Biochemist: The target is a nuclear transport factor 2 family protein from Phenylobacterium sp.: MPSQDDTRLTLERYAAAWLKGDLPTLSALYADDIVFTYLGQHGLAGRHEGKPRALAALAEFTRRTGRRLKAVTDVMAGPNLGALVVREAMGPDAVEVTRVLVYTVRGGLMRTCTIYDEDPALIDRLVGDKPL

The starting nanobody, numbered sequentially: QVQLQESGGGLVQPGGSLRLSCAASGSISNIMYTGWYRQAPGKQREQVATILFDGSTIYADSVKGRFTISRDNAKNTVYLQMNSLKPEDTAVYYCNALLLLRGSGAEESWGQGTQVTVSS

The two are predicted to dock like this:
């Protein structure tokens, strides 16, 4: 049974690990059956089901966009959903954008993640059309 | 900060096998994945097989069932076992790693390549 406190703690752990580049902890917080969804009109857009595909999609997104986390500006936990609001630098020009990552959490593990981008056109250009 | 050294390439007859090795040195705890790409003369470099730090694997359709990627953590080495080789597998095979940097950026590292030739 997820709780608001459980969701908040899990997201706080994820945010801290993300800021440090602590890959083992980031991966350990994903459920084996996580569904990771990119929105937009690029080759990585859509649903990536299961932890191996989700990690591969995250790695490839990072490679293509050159994204770097600048700040986690808010951690939100509601009755059903949680969210991270972040600032990231994108591409060779280090354009800073806001991203909102919306999660469901159960048993201290992330079950779904959907990513909302402030500037989807920038993301589409950086990722390109090549699928995973 | 990661250096990659490939070995194990060579000449083999169709239907034969080879095992490629990719030894990693440096800051290996931040590797998101290690994998193999190949490039045949006149063609684009293409992904072959990838192993993520958690052991998950991904294969190109053209090699599924014939190639197996694996990792020996004690030796910091990733292997590509290539069975049932075909002339179309002839290429230079490159080891590649993607490293997670502080702030969740990434850096690629590439080996120098090892030639695999499949010919009768």
């Amino acid at each position: 049974m997820p709780s608001q406190d459980d969701t908040r703690l899990t997201l706080e752990r994820y945010a801290a690990a993300w800021l440090k580049g602590d890959l083992p902890t980031l991966s350990a917080l994903y459920a084996d059956d996580i569904v990771f969804t990119y929105l937009g009109q690029h080759g990585l857009a859509g649903r990536h089901e299961g932890k191996p595909r989700a990690l591969a999609a995250l790695a490839e997104f990072t490679r293509r966009t050159g994204r770097r986390l600048k700040a986690v500006t808010d951690v939100m936990a509601g009755p059903n959903l949680g969210a991270l609001v972040v600032r990231e630098a994108m591409g060779p020009d280090a354009v800073e954008v806001t991203r909102v990552l919306v999660y469901t959490v159960r048993g201290g593990l992330m079950r779904t993640c959907t990513i909302y981008d402030e500037d989807p056109a920038l993301i589409d250009r950086l990722v390109g059309d090549k699928p995973l | 900060q990661v250096q990659l050294q490939e070995s194990g390439g060579g000449l083999v007859q169709p239907g034969g096998s080879l095992r490629l090795s990719c030894a990693a040195s440096g800051s290996i705890s931040n590797i998101m994945y290690t994998g193999w790409y190949r490039q045949a003369p006149g063609k684009q470099r293409e992904q072959v097989a990838t192993i993520l730090f958690d052991g998950s694997t991904i294969y190109a359709d053209s090699v599924k069932g014939r190639f197996t990627i694996s990792r020996d953590n004690a030796k910091n080495t990733v292997y590509l076992q290539m069975n049932s080789l075909k002339p179309e597998d002839t290429a230079v095979y490159y080891c590649n790693a993607l490293l997670l940097l502080r702030g969740s950026g990434a850096e690629e590292s590439w080996g120098q390549g090892t030639q695999v030739t499949v010919s009768s």

Structural biologist: All structures and binding changes here are computed, not measured.

Biochemist: What does M32W do in CDR1?

Structural biologist: The methionine touches target L23 and A59. Tryptophan is predicted to improve binding greatly, making this the current lead. It adds target W18, L58 and T62 and hydrogen-bonds to L55's backbone, probably filling a hydrophobic hollow between helices.

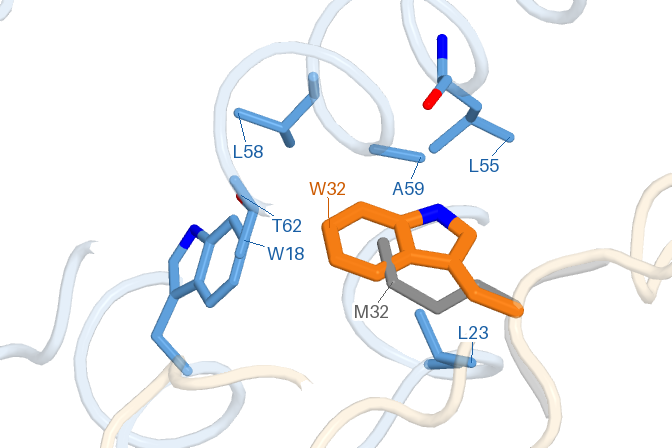
M32W (old side chain gray, new orange) among target W18, L23, L55 and A59 (blue). These views use one predicted model apiece and draw its polar contacts as dashes; the text counts only contacts that most of the models share.

Biochemist: And F53L in CDR2 with G103D in CDR3?

Structural biologist: F53 contacts target L23, S27 and L55; G103 hydrogen-bonds to target L19 and L69, backbone to backbone. Predicted binding is essentially unchanged, so neither is kept. Leucine retains only L23, while aspartate forms a salt bridge with target R68, perhaps offsetting the losses.

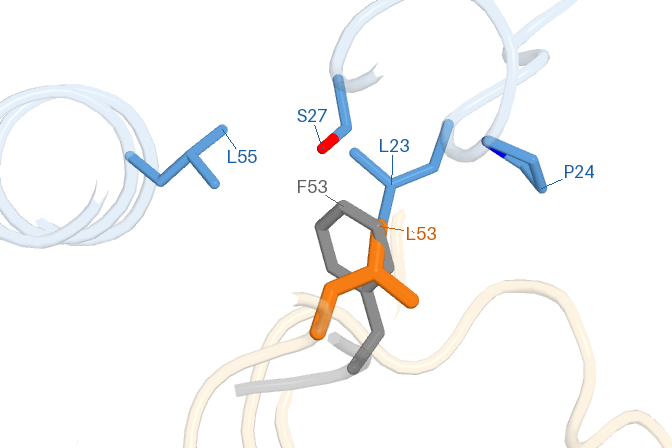
F53L beside target L23, S27 and L55.

Biochemist: What about I58V with L100N?

Structural biologist: I58 in CDR2 grazes target P52, R53 and A56; L100 in CDR3 meets target W18, G21 and L23. The prediction hardly moves, and the current lead stays. Valine has no lasting contact, and asparagine's hydrogen bond to G21's backbone may compensate for losing W18.

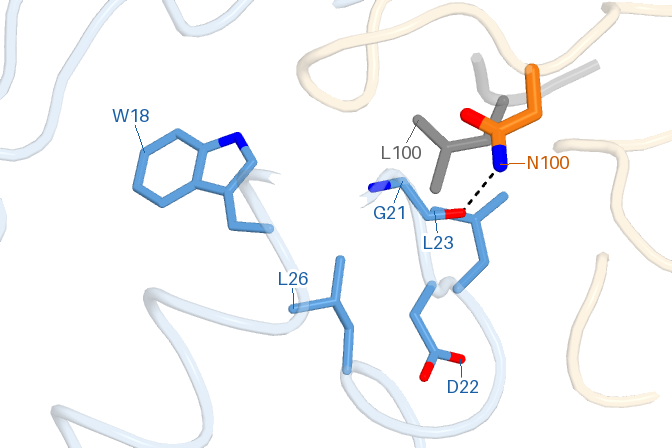
L100N near target W18, G21 and L23.

Biochemist: F53G with S104V?

Structural biologist: F53 covers the target's L23 patch, while S104 in CDR3 bonds to the backbones of target W18 and L69. This candidate is predicted to impair binding severely. It cannot be placed reliably, so contacts offer no explanation.

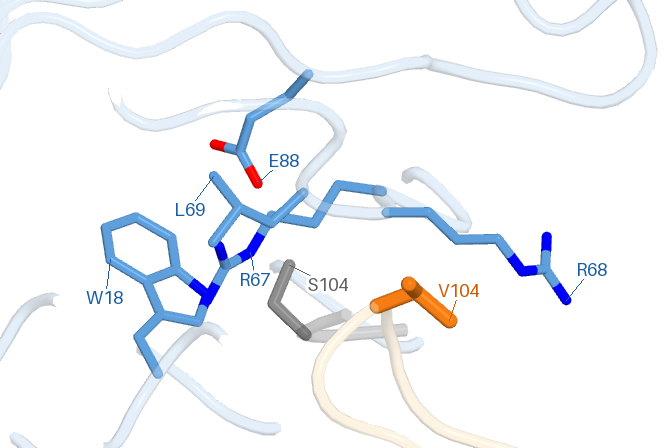
S104V near target W18, R67 and L69.

Biochemist: How does I31L with F53L fare?

Structural biologist: I31 in CDR1 only brushes target L23, which F53 also contacts. The pair is predicted to impair binding sharply, leaving no dependable pose. F53L was tolerated alongside G103D, so I31L may contribute, but it isn't isolated.

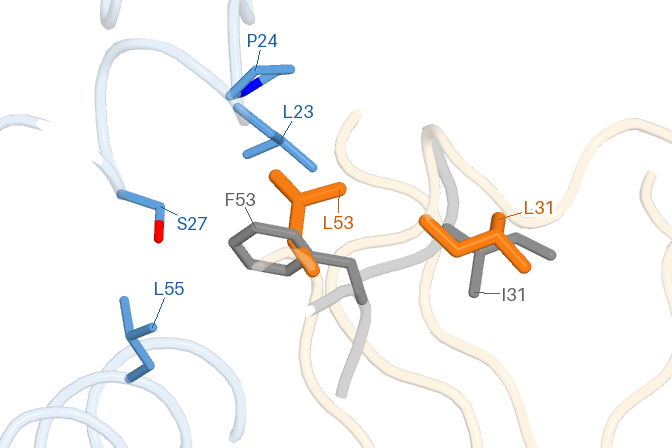
F53L and I31L beside target L23, S27 and L55.

Biochemist: And G105R with E107R, in CDR3?

Structural biologist: G105 skims target T62, R67 and R68; E107 has no regular partner. Together the mutations are predicted to improve binding, and both join the current lead. R105 lies against target R68 despite their like charges, while R107 stays free. Added packing or altered overall charge might help.

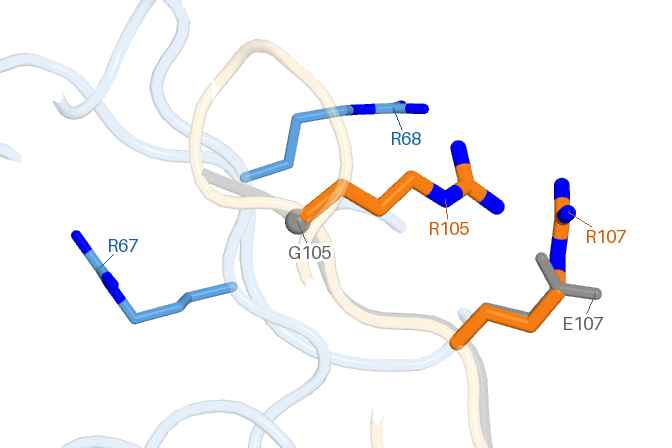
G105R and E107R with target R67 and R68.

Biochemist: What does S104L do?

Structural biologist: Serine bonds to the target backbone at W18 and L69. Leucine is predicted to impair binding. It touches target W18 and R67 but loses those bonds, suggesting that bulk displaces the loop.

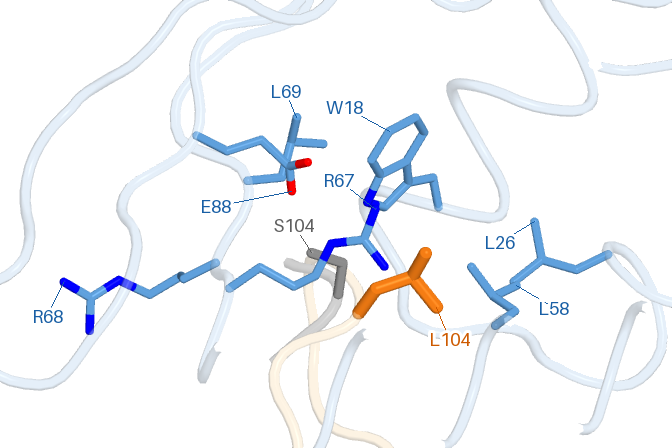
S104L near target W18, R67 and L69.

Biochemist: And S104G?

Structural biologist: From those same serine contacts, predicted binding holds level, and serine stays. Glycine preserves the backbone bond to target W18, so smallness seems to matter more than the hydroxyl.

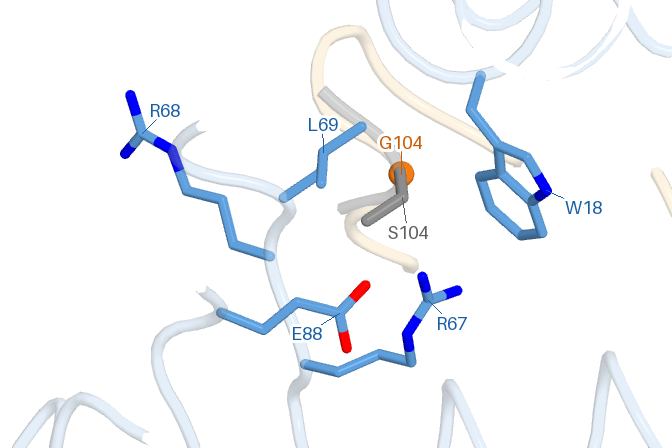
S104G near target W18, R67 and L69.

Biochemist: D54T with L98R?

Structural biologist: D54 in CDR2 lightly touches target S27, K51 and L55; L98 in CDR3 rests against target A59 and R63. These are predicted to impair binding heavily. No trustworthy pose emerges, though arginine beside R63 could be repelled.

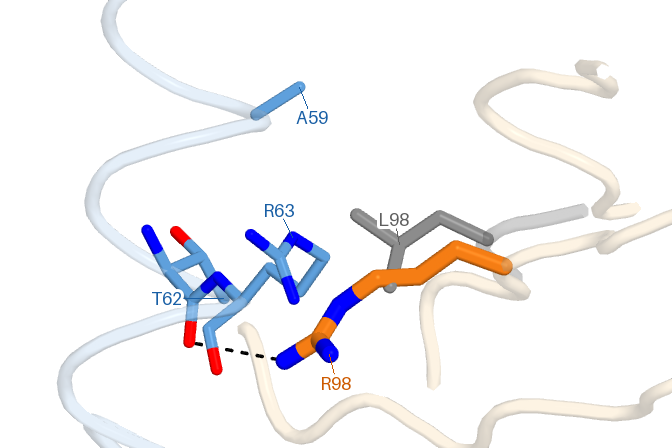
L98R beside target A59, T62 and R63.

Biochemist: What about D54T with I58F and R102P?

Structural biologist: D54 is peripheral, I58 now contacts target P52 and R53, and R102 in CDR3 meets target K20. The trio is predicted to improve binding and enters the current lead. Phenylalanine adds target A56, proline keeps K20, and threonine remains marginal. Broader packing or a stiffer loop could be responsible. D54T's presence here also points toward L98R as the previous candidate's problem.

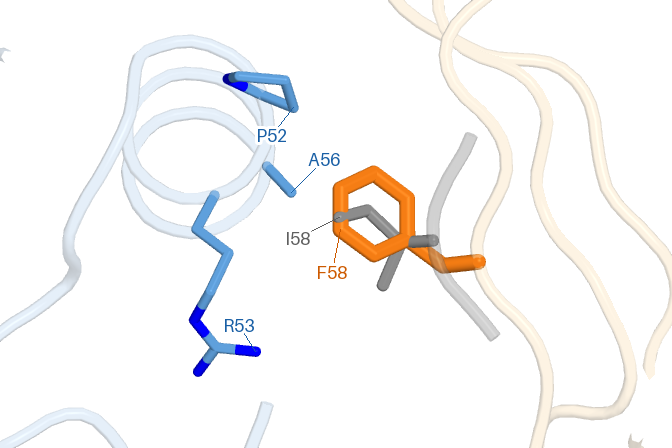
I58F against target P52, R53 and A56.

Biochemist: W32F with R105P?

Structural biologist: W32 occupies the hollow by target W18 and L58, and R105 leans on target R68. The candidate is predicted to impair binding greatly. Proline keeps R68, but phenylalanine loses target W18, L58, T62 and the bond to L55. It probably underfills the hollow, and proline may strain CDR3.

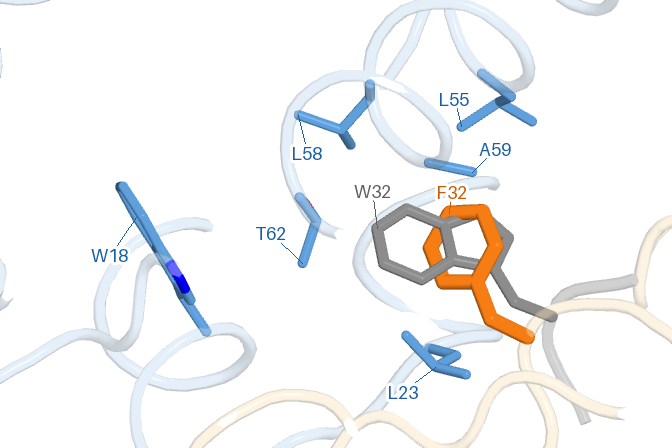
W32F among target W18, L23, L55 and A59.

Biochemist: How about L101I in CDR3?

Structural biologist: Leucine just grazes target W18 and G21. Binding is predicted to stay much the same, so the current lead stands. Isoleucine only brushes G21, consistent with a minor position.

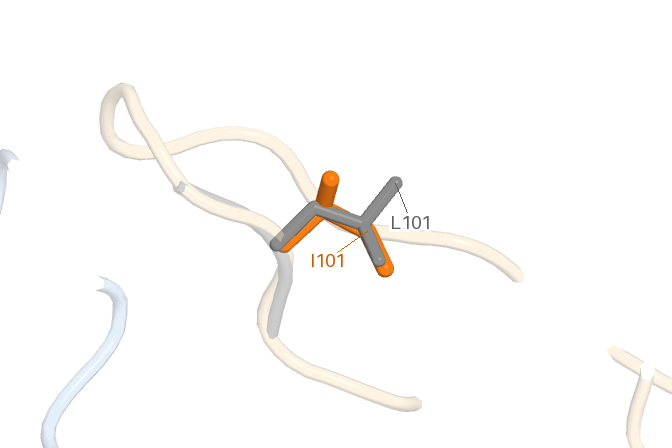
L101I, with no target residue close enough to draw.

Biochemist: And W32H, F53L and S56F together?

Structural biologist: W32 and F53 share target L23, while S56 in CDR2 touches target P52. The combination is predicted to impair binding drastically. Without a credible pose, the loss cannot be traced to any one mutation.

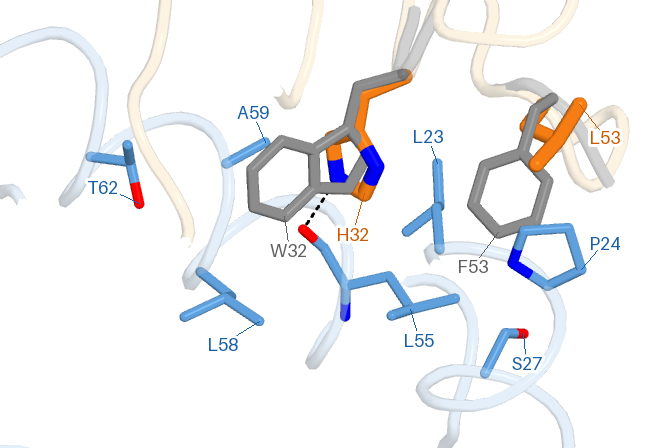
W32H and F53L near target L23, S27, L55 and A59.

Biochemist: W32L, L98W and A106S?

Structural biologist: W32 and L98 both contact target A59, and A106 in CDR3 skims target T62. This too is predicted to impair binding severely. Its placement is uncertain, so an emptier hollow or crowding at binder position 98 is conjecture.

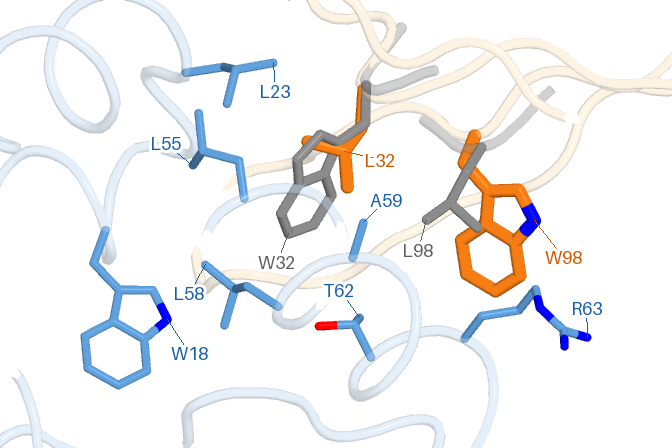
W32L and L98W near target W18, A59 and R63.

Biochemist: What does L52W do in CDR2?

Structural biologist: Leucine sits against target P52 and A56. Tryptophan is predicted to impair binding greatly. It trades P52 for target A59, while binder Y33 loses A59 and its hydrogen bond to target E60. The large ring apparently crowds out its neighbor.

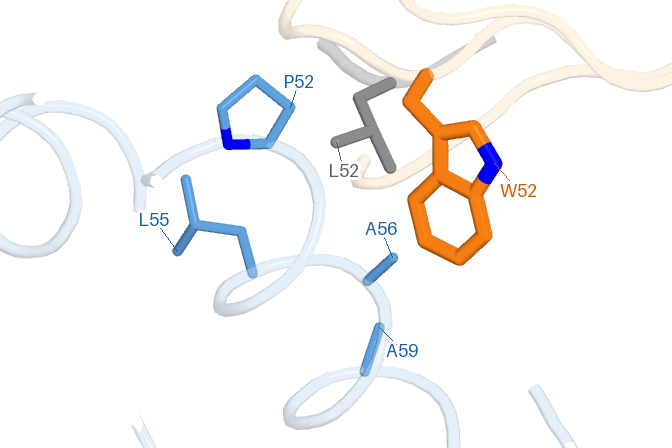
L52W beside target P52, A56 and A59.

Biochemist: F58W with S104T?

Structural biologist: F58 covers target P52, R53 and A56; S104 engages target W18, R67 and L69. The pair is predicted to impair binding. Tryptophan leaves that patch, merely grazing target L132, and threonine bonds to L69's backbone instead of W18's. Either could be too bulky.

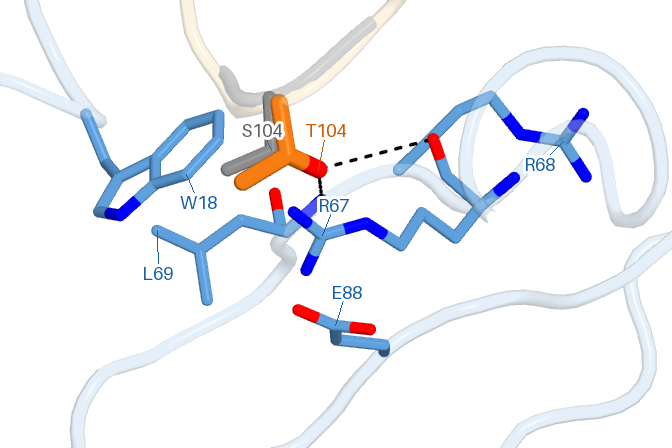
S104T near target W18, R67 and L69.

Biochemist: And Y33Q, L100N and G103A?

Structural biologist: Y33 in CDR1 touches target A59 and hydrogen-bonds to E60 and R63; L100 and G103 engage the region around target W18. These mutations are predicted to impair binding sharply. Glutamine keeps only A59, asparagine swaps W18 for a bond to target G21, and alanine preserves the backbone bonds. Since L100N was tolerated earlier, losing tyrosine's bonds is a plausible cause.

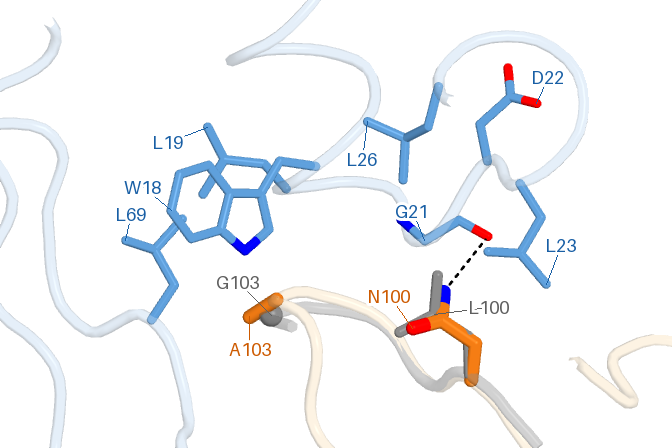
G103A and L100N near target W18, G21 and L69.

Biochemist: W32F with R105A?

Structural biologist: W32 fills its hollow and bonds to target L55; R105 contacts target R68. This is predicted to impair binding, though less than the proline version. Alanine still reaches R68, while phenylalanine misses target W18, T62 and the hydrogen bond, again suggesting that the indole matters.

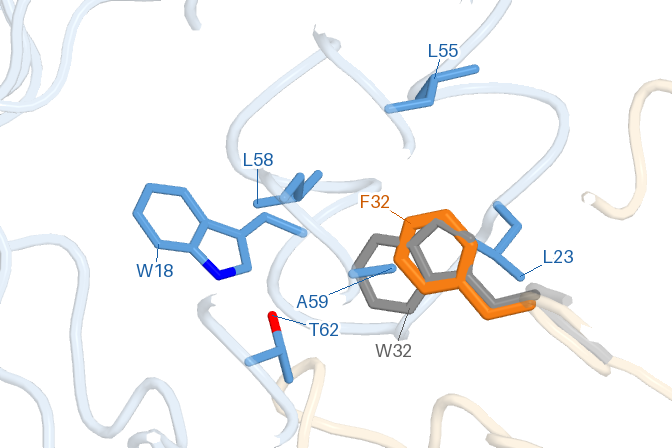
W32F among target W18, L55, L58 and T62.

Biochemist: Which design comes out best overall?

Structural biologist: The one carrying M32W, D54T, I58F, R102P, G105R and E107R, which together are predicted to improve binding greatly over the start: QVQLQESGGGLVQPGGSLRLSCAASGSISNIWYTGWYRQAPGKQREQVATILFTGSTFYADSVKGRFTISRDNAKNTVYLQMNSLKPEDTAVYYCNALLLLPGSRARESWGQGTQVTVSS

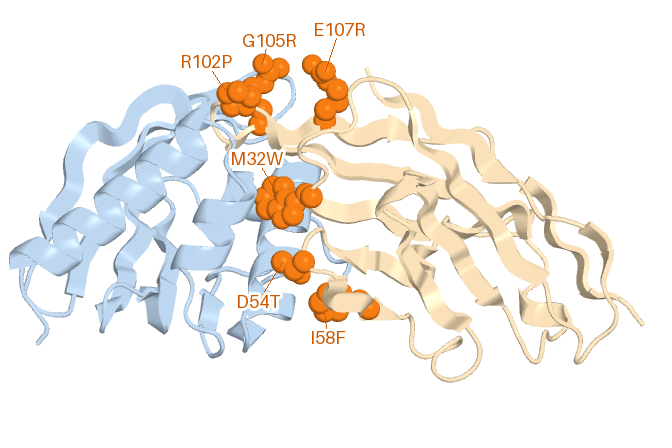
The final complex, with target pale blue, binder pale orange and changed side chains as orange spheres.

Biochemist: So what does this target want from a binder?

Structural biologist: The predictions favor tryptophan at binder position 32, combining broad hydrophobic contact with a hydrogen bond to target L55. Around it, they favor binder F53 and L100 against target L23, binder F58 over target P52 and A56, and leucines at 52 and 98. Binder Y33 supplies hydrogen bonds to target E60 and R63, and binder E108 a salt bridge to R63. Small residues at binder 103 and 104 appear to let CDR3 pair with the target's backbone.

They disfavor tryptophan at binder 52 and leucine at 104. Shrinking W32, replacing Y33, stripping F53 to glycine, or putting arginine or tryptophan at 98 also looks unfavorable, although that evidence comes only from combined mutations.